# Designing an antibody Fv against a Dabb family protein

The target, a Dabb family protein from Oscillospiraceae: MIRHIVFWNLKEEAEGKTKEQNAAVIREGLEALVGKVDGLLMAEVRRNFNPGGMDLCLVSEFESKEALNAYQTNPLHVKVKEFVHKVVTDRAVTDCEL

The starting Fv: VH: QVQLQQPGAELVMPGASVKLSCKASGYTVTSGFTHWVKQRPGEGLEWIGEILPLIDYINDNQKFKGKATLTVDKSSSTAYMQLSSLTSEDSAVYYCARESSTKTPKDFREYWGQGTSVTVSS VL: DIQMTQSPSSLSASLGGKVTITCKASQDVGKSFAWYQHKPGKGPRLLIHYASILQPGIPSRFSGSGSGRDYSFSISNLEPVDIATYYCLQSRDTYTFGAGTKLELK

This is the structural model for those sequences.
């Protein structure tokens, strides 16, 4: 079982929306993949409430490394990722085995 | 709680267009996928397409490209499917469905309308 | 295109009995697979998604299994309310329903 954790910083405004509105779009877009993407066991996207650190956090879990790899090219995920790229400034990722 | 409302019937002329509605309540229509499904008399279910307007995502069955156009009006919480250039082959019941998902696959839900019967007059 | 072969096309069964319906996909669809119930005059009803996960409110006498290309759906302890047409669905790339299985009482 794989835990996939991603952090982002968001632009203050992008795509005609505020940072908070764009964070909600990312959350709703990624969480909508649960039950549709094979091998995706969990996804939660939450805002950082502290002034330090990064703006947004995804915690997700996958059945296997193979499932995580397939997710990277999944058409639904790719469409969400296209939006993310328009509204973020920085990204950090950690993939670990459970 | 999500409730999907569809008109019961539409009578339309050959060559015309019709815009079918699917109104959701109790949940925003933009937070999950909306699907459209066709069933001709005596036949099985056929998937037309899906829309997730939040990220401008539409995935259509190629058989229905040029025939069906999927949209969502966020202000009225209503999903629409427009059928163009109607023929007798388009006479069918059309269902809408809405997905709702969070956290895990066990939390996946799917809600259905009761269908709209479209009759294309001969 | 992914084709779905659902068998049988119709079933006749006794109350209290058990029935099994199968679907074979033309390609590997993994867990992108679901089972639906459809009654005349009503919308379809999702019973099982992700190959084997029961929806809330669906009795445990309904079950689904399978992976890859071969999927099975069963109803045990049949009740009058179970009379319906049942469809499998693959959802890997696009969505394809099986042709359906009409369940009738003996």
């Amino acid at each position: 079982m794989i835990r996939h954790i991603v952090f982002w910083n968001l632009k203050e405004e992008a795509e005609g929306k505020t940072k908070e509105q764009n964070a909600a779009v990312i959350r709703e877009g990624l969480e909508a993949l649960v039950g549709k993407v094979d091998g995706l066991l969990m996804a939660e996207v939450r805002r950082n409430f502290n002034p330090g650190g990064m703006d947004l956090c995804l915690v997700s879990e996958f059945e296997s490394k193979e499932a995580l790899n397939a997710y990277q090219t999944n058409p639904l995920h790719v469409k969400v990722k296209e939006f993310v790229h328009k509204v973020v400034t920085d990204r950090a990722v950690t993939d670990c085995e459970l | 709680q999500v409730q999907l409302q569809q008109p019961g019937a539409e009578l339309v002329m050959p060559g015309a267009s019709v815009k079918l509605s699917c109104k959701a309540s109790g949940y925003t229509v933009t937070s999950g996928f909306t699907h459209w499904v066709k069933q001709r008399p005596g036949e099985g279910l056929e998937w037309i397409g899906e829309i997730l307007p939040l990220i401008d995502y539409i995935n259509d069955n190629q058989k229905f490209k040029g025939k069906a156009t999927l949209t969502v009006d966020k202000s009225s919480s209503t999903a629409y499917m427009q059928l163009s250039s109607l023929t007798s082959e388009d006479s069918a019941v059309y269902y809408c469905a809405r997905e709702s998902s969070t956290k895990t696959p066990k939390d996946f839900r799917e809600y259905w309308g009761q269908g709209t019967s479209v009759t294309v007059s001969s | 295109d992914i084709q779905m072969t659902q068998s049988p096309s119709s079933l006749s069964a006794s109350l209290g009995g058990k029935v099994t319906i199968t679907c074979k996909a033309s390609q590997d669809v993994g867990k992108s697979f679901a089972w639906y119930q459809h009654k005349p005059g009503k919308g379809p009803r999702l019973l099982i998604h992700y190959a084997s996960i029961l929806q809330p409110g669906i009795p445990s006498r309904f079950s689904g299994s399978g992976s890859g290309r071969d999927y099975s759906f069963s109803i045990s302890n049949l009740e009058p309310v179970d009379i319906a047409t049942y469809y499998c669905l693959q959802s890997r790339d696009t969505y394809t329903f099986g042709a359906g299985t009409k369940l009738e009482l003996k």

The site on the target comprises a loop, V34 to D38, and helical surfaces spanning V25 to A32 and P75 to V80. Numbering is sequential along each chain. All structures and outcomes here are computed predictions, with nothing measured in a lab. Each variant is built on and compared with the reference, the best design so far.

## The helical surfaces and their charges

How do heavy I55V, heavy K106R and light R92K affect the starting design?

Result: Predicted affinity is higher, and this variant becomes the reference. Heavy V55 rests against target K79 and V80 as isoleucine did, and the other two positions make no stable contact. The contacts do not explain the gain.

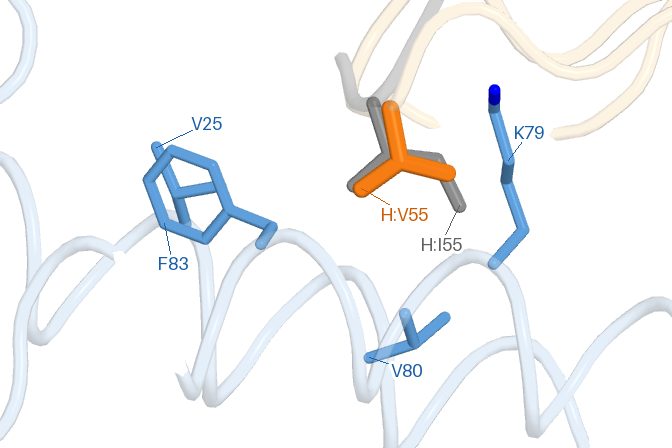
Heavy I55V, with the old side chain gray, the new one orange, and target V25, K79, V80 and F83 blue. These views use one predicted model apiece and draw its polar contacts as dashes; the text goes by what most predictions agree on, which may be fewer bonds.

What follows from heavy E50L, L54E, T102S and K103D?

Result: Predicted affinity is far lower, and the Fv cannot be placed reliably. The mutations remove the charges that paired heavy E50 with target K36 and heavy K103 with target E44, and put an acid where heavy L54 met target E28. Any of these could contribute.

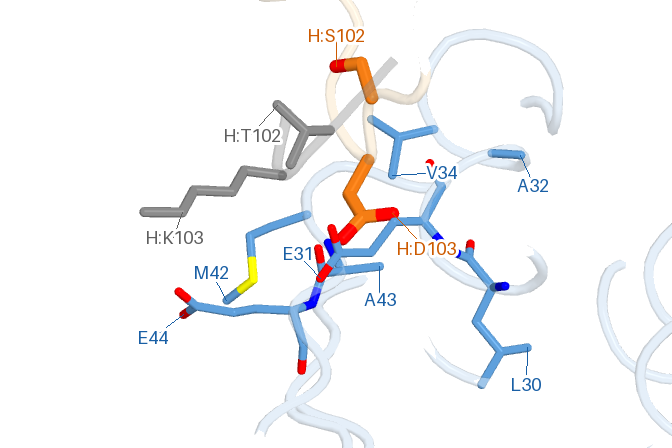
Heavy K103D and T102S, overlaid on the reference pose, near target E31, A43 and E44.

What about heavy H35Y, V55L and S101E?

Result: The variant has much lower predicted affinity. Heavy S101 hydrogen-bonded to the backbone of target E31 and V34, whereas glutamate sits near target E28, probably causing repulsion. Heavy L55 keeps target V80 but loses K79.

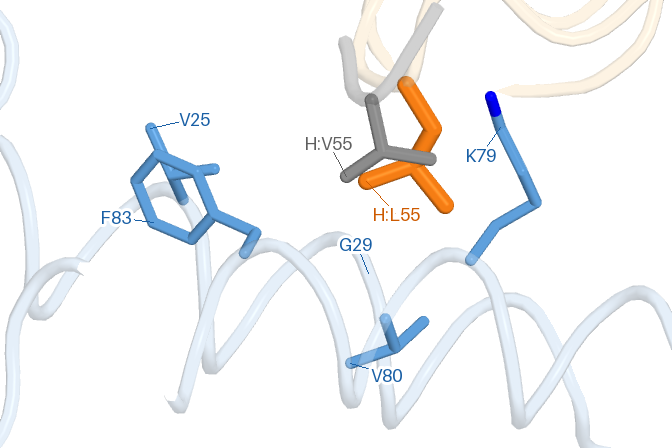
Heavy V55L beside target K79 and V80.

How do heavy F33L, Y57L and S101K fare with light S32T?

Result: They lower predicted affinity. Heavy K101 trades backbone hydrogen bonds for a salt bridge to target E28, and light T32 meets target V37 and D38. However, heavy L33 loses the aromatic ring's contact with target L76, which may help offset those additions.

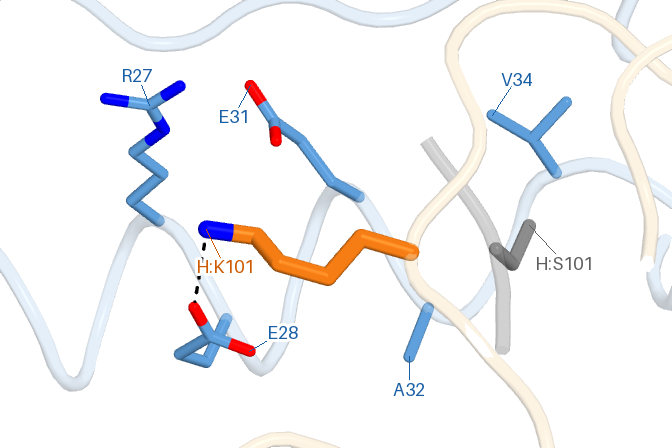
Heavy S101K near target E28, E31 and V34.

What do heavy S31K, T102D and F108Y do?

Result: Predicted affinity comes out lower. Heavy K31 turns a hydrogen bond with target E28 into a salt bridge, but heavy D102 replaces a hydrogen bond to target E31 with a meeting of like charges, a plausible cost.

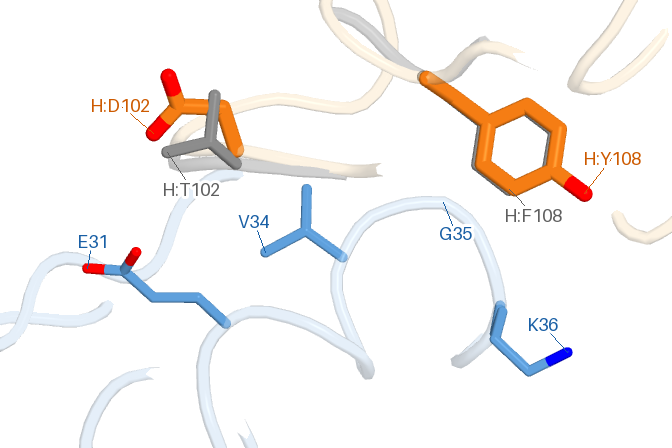
Heavy T102D and F108Y with target E31 and V34 to K36.

## Where helix meets loop

What happens with heavy L52F and P105L?

Result: The pair gives higher predicted affinity and is carried forward. Heavy F52 lies against target G29 and A32, where leucine only grazed A32 and L76; the small target residues probably leave room for a ring. Heavy L105 keeps proline's contacts with target V34 and L41, though not G35. Either mutation may be responsible.

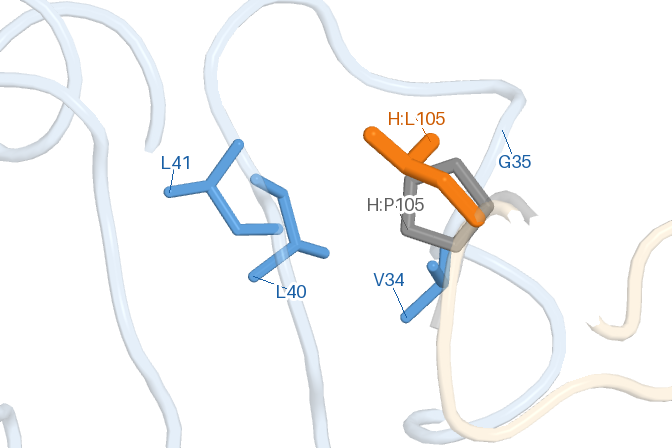
Heavy P105L beside target V34, G35 and L41.

How do heavy L54N and T104E compare?

Result: Predicted affinity is about the same, so the reference stays. Heavy N54 exchanges packing against target V25 and E28 for a hydrogen bond to E28, perhaps an even trade. Heavy position 104 remains peripheral.

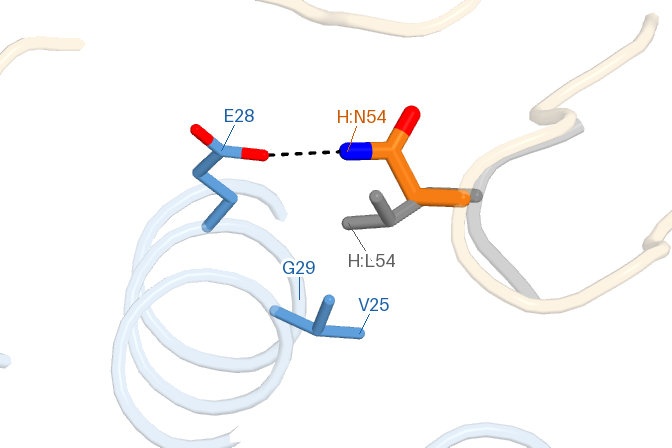
Heavy L54N near target V25, E28 and G29.

What comes of heavy F52Y and T102N with light Y50F?

Result: Lower predicted affinity follows. Without its hydroxyl, light F50 cannot hydrogen-bond to target E63 or the G39 backbone. Heavy N102 also loses a bond to the target V34 backbone, and heavy Y52 loses target G29, so the cost may be shared.

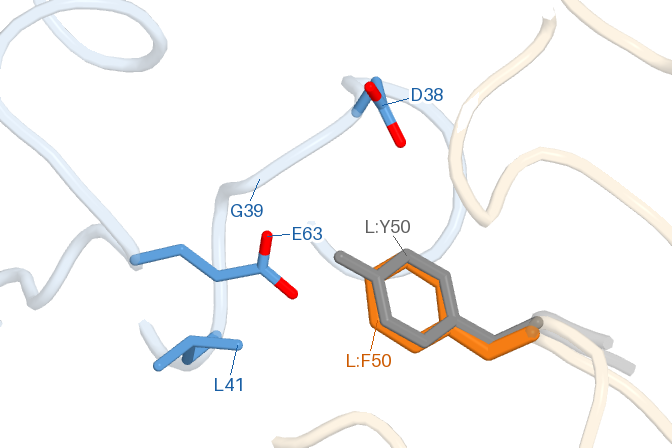
Light Y50F with target D38, G39 and E63.

How does the Fv respond to heavy V55I, E99D, S101D and T102E?

Result: Its predicted affinity is lower. Heavy I55 keeps valine's contacts. The shorter heavy D99 still pairs with target K36 but no longer packs against it, and heavy E102 loses the bond to the target V34 backbone. Extra acids may also suit this acidic helix poorly.

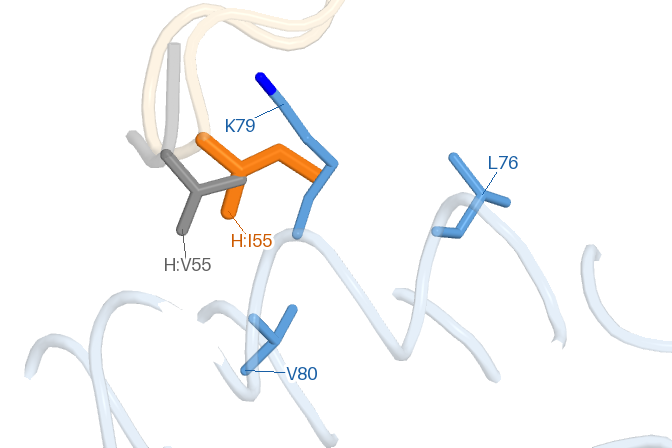
Heavy V55I beside target L76, K79 and V80.

What is the effect of heavy L54W, Y57H and T102N?

Result: Together they lower predicted affinity. Heavy W54 reaches the same residues as leucine, and heavy H57 hydrogen-bonds to target K79 instead of packing against it. Heavy N102 again loses the bond to target V34, a possible but unisolated cause.

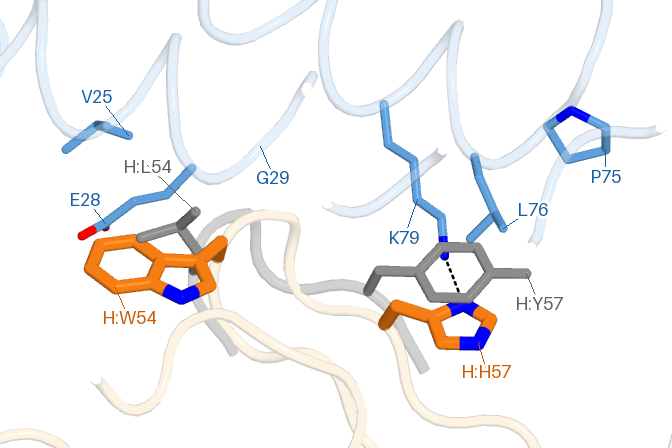
Heavy L54W and Y57H with target V25, E28, L76 and K79.

## The loop around target K36

Where do heavy H35N, E99D, T104S and F108L lead?

Result: Predicted affinity is lower than the reference's. Heavy D99 now loses the salt bridge to target K36, and heavy L108 only brushes target G35, where phenylalanine packed. The smaller side chains seem to fall short of the loop.

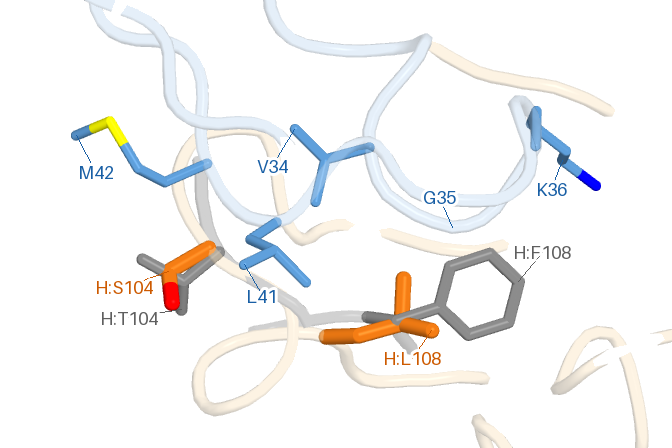
Heavy T104S and F108L near target V34, G35 and L41.

What about heavy E99G, T104S and L105M?

Result: This variant's predicted affinity is far lower. Glycine removes both the salt bridge and the packing between heavy E99 and target K36, probably costly in this pose. Heavy M105 adds a backbone hydrogen bond with target L41 but loses V34.

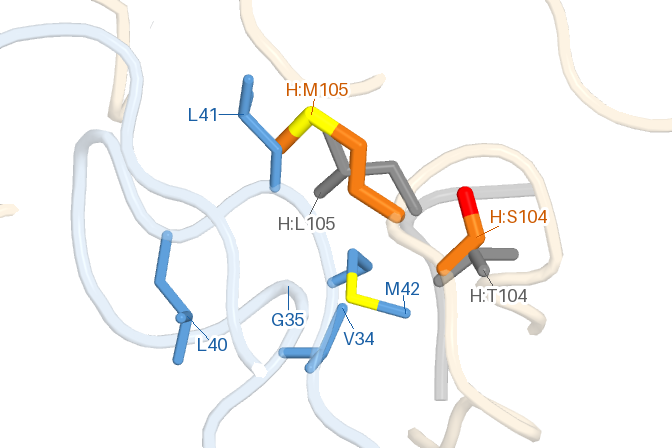
Heavy L105M and T104S beside target V34, L41 and M42.

How do heavy S31K, D107R and R109M fare with light D93Y?

Result: Predicted affinity is higher, and all four join the reference. Heavy D107 had no stable contact, whereas arginine hydrogen-bonds to the backbone of target G35 and K36 and forms a salt bridge with D38. Heavy K31 pairs with target E28, while heavy M109 and light Y93 make no lasting contact.

The pose also shifts: heavy R106 reaches the target E31 backbone, and heavy E99 releases target K36. Heavy R107, long and rich in hydrogen-bond donors, is a plausible contributor, but it is never tested alone.

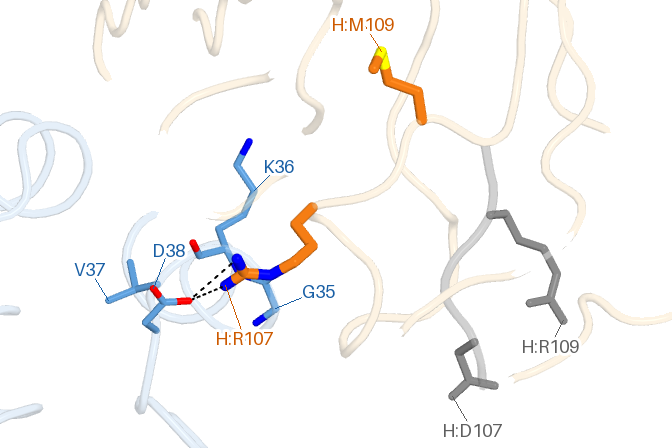
Heavy D107R and R109M, with the old binder overlaid on the new pose, near target G35 to D38.

## The loop backbone and flanking helices

What do heavy F33Y, K103Y and R106K do alongside light K92Q?

Result: Predicted affinity is much lower, with no trustworthy pose. In the reference, heavy R106 bonds to the backbone of target E31 and V34, and light K92 pairs with target D38. Lysine may not span both backbone sites, and glutamine lacks the charge.

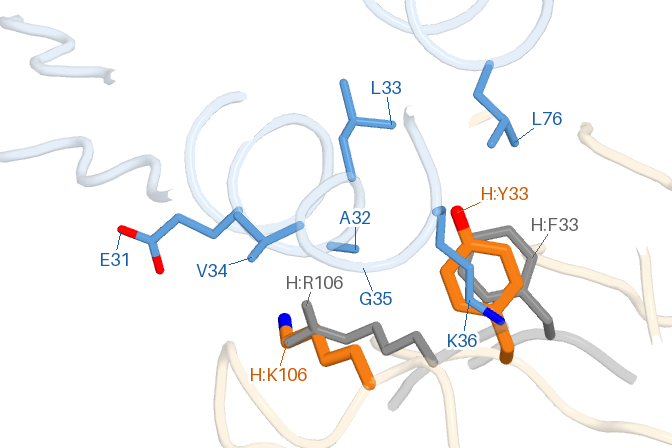
Heavy R106K and F33Y with target E31 to K36 and L76.

What happens with heavy F33H, L54I, T104I and R107Y?

Result: Far lower predicted affinity comes with an uncertain placement. Tyrosine cannot reproduce the salt bridge from heavy R107 to target D38, and histidine is more polar than the heavy F33 ring that met target K36 and L76. Either could matter.

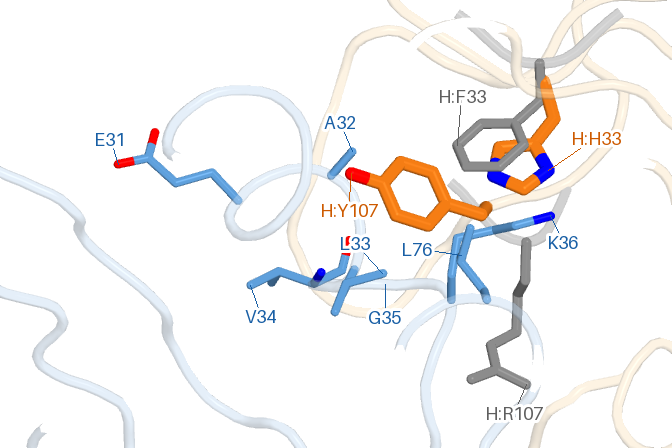
Heavy R107Y and F33H, overlaid on the reference pose, near target G35, K36 and L76.

How do heavy F52I, Y57D, L105I and R106L compare?

Result: They leave predicted affinity far lower and the pose unresolved. Two rings that covered the target helices disappear, along with an arginine that bonded to the backbone. Their separate costs are unknown.

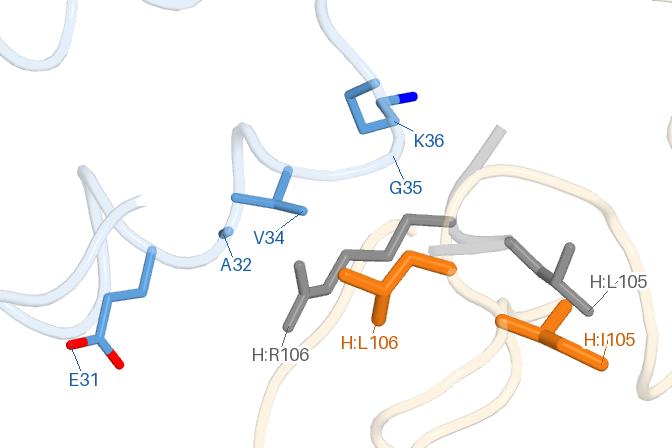
Heavy R106L and L105I, overlaid on the reference pose, near target E31, V34 and G35.

What follows from heavy V55Y and R107H with light S32H?

Result: Predicted affinity is much lower. Heavy Y55 spreads across both target helices, but heavy F52 loses target G29 and heavy L54 loses target V25, suggesting crowding. Heavy H107 bonds to the target V34 backbone in place of arginine's links to G35, K36 and D38.

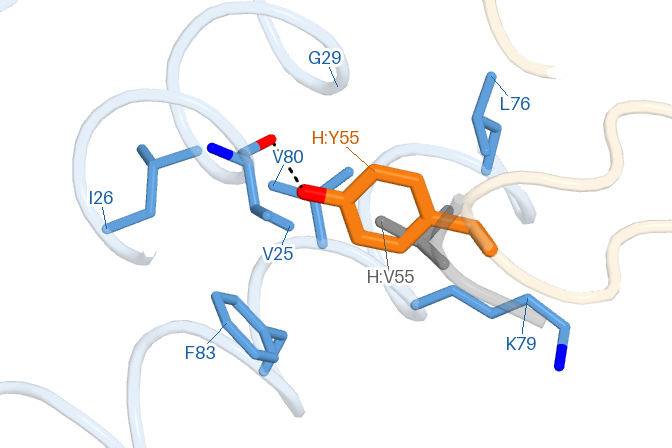
Heavy V55Y among target V25, G29, L76, K79, V80 and F83.

What comes of heavy P53A, V55I and R107D with light Y95D?

Result: The variant shows far lower predicted affinity. Heavy D107 keeps the backbone-to-backbone bond with target G35, but both it and light K92 lose their salt bridges to target D38. Light D95 loses tyrosine's hydrogen bond to target K36. Together these losses probably loosen the hold on the loop.

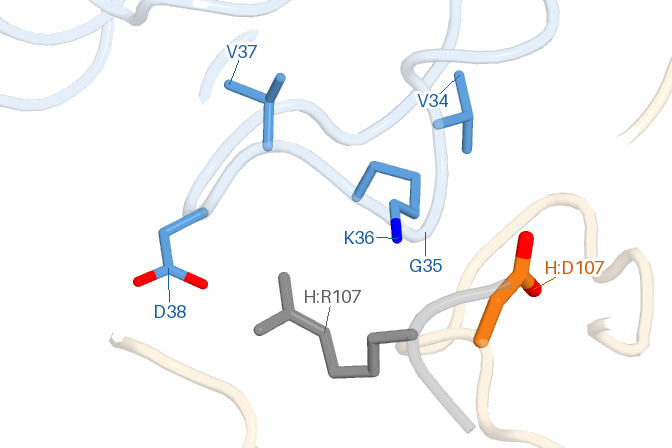
Heavy R107D beside target G35, K36 and D38.

## The whole interface

The best design carries heavy S31K, L52F, I55V, P105L, K106R, D107R and R109M, plus light R92K and D93Y. Its predicted affinity is far higher than the starting Fv's, and its interface is modelled with confidence.

Its sequence: VH: QVQLQQPGAELVMPGASVKLSCKASGYTVTKGFTHWVKQRPGEGLEWIGEIFPLVDYINDNQKFKGKATLTVDKSSSTAYMQLSSLTSEDSAVYYCARESSTKTLRRFMEYWGQGTSVTVSS VL: DIQMTQSPSSLSASLGGKVTITCKASQDVGKSFAWYQHKPGKGPRLLIHYASILQPGIPSRFSGSGSGRDYSFSISNLEPVDIATYYCLQSKYTYTFGAGTKLELK

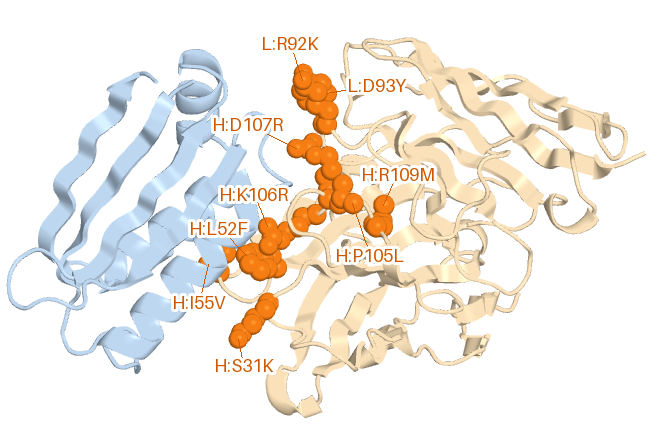
The final complex, with the target pale blue, the binder pale orange and side chains that differ from the start as orange spheres.

Since mutations always come in groups, individual preferences are inferred. At the loop, the predictions favor arginines at heavy 106 and 107 to bond with exposed target backbone, positive charges at heavy 107 and light 92 for target D38, and heavy E50 and light Y95 as partners for target K36.

On the helices, they favor aromatic rings at heavy 33, 52 and 57 around target L76, a compact valine at heavy 55 against target K79 and V80, and heavy K31 and L54 beside target E28. They disfavor added acids facing target E28, E31 or D38, bulky side chains at heavy 55, and replacing either of the arginines that hold the loop.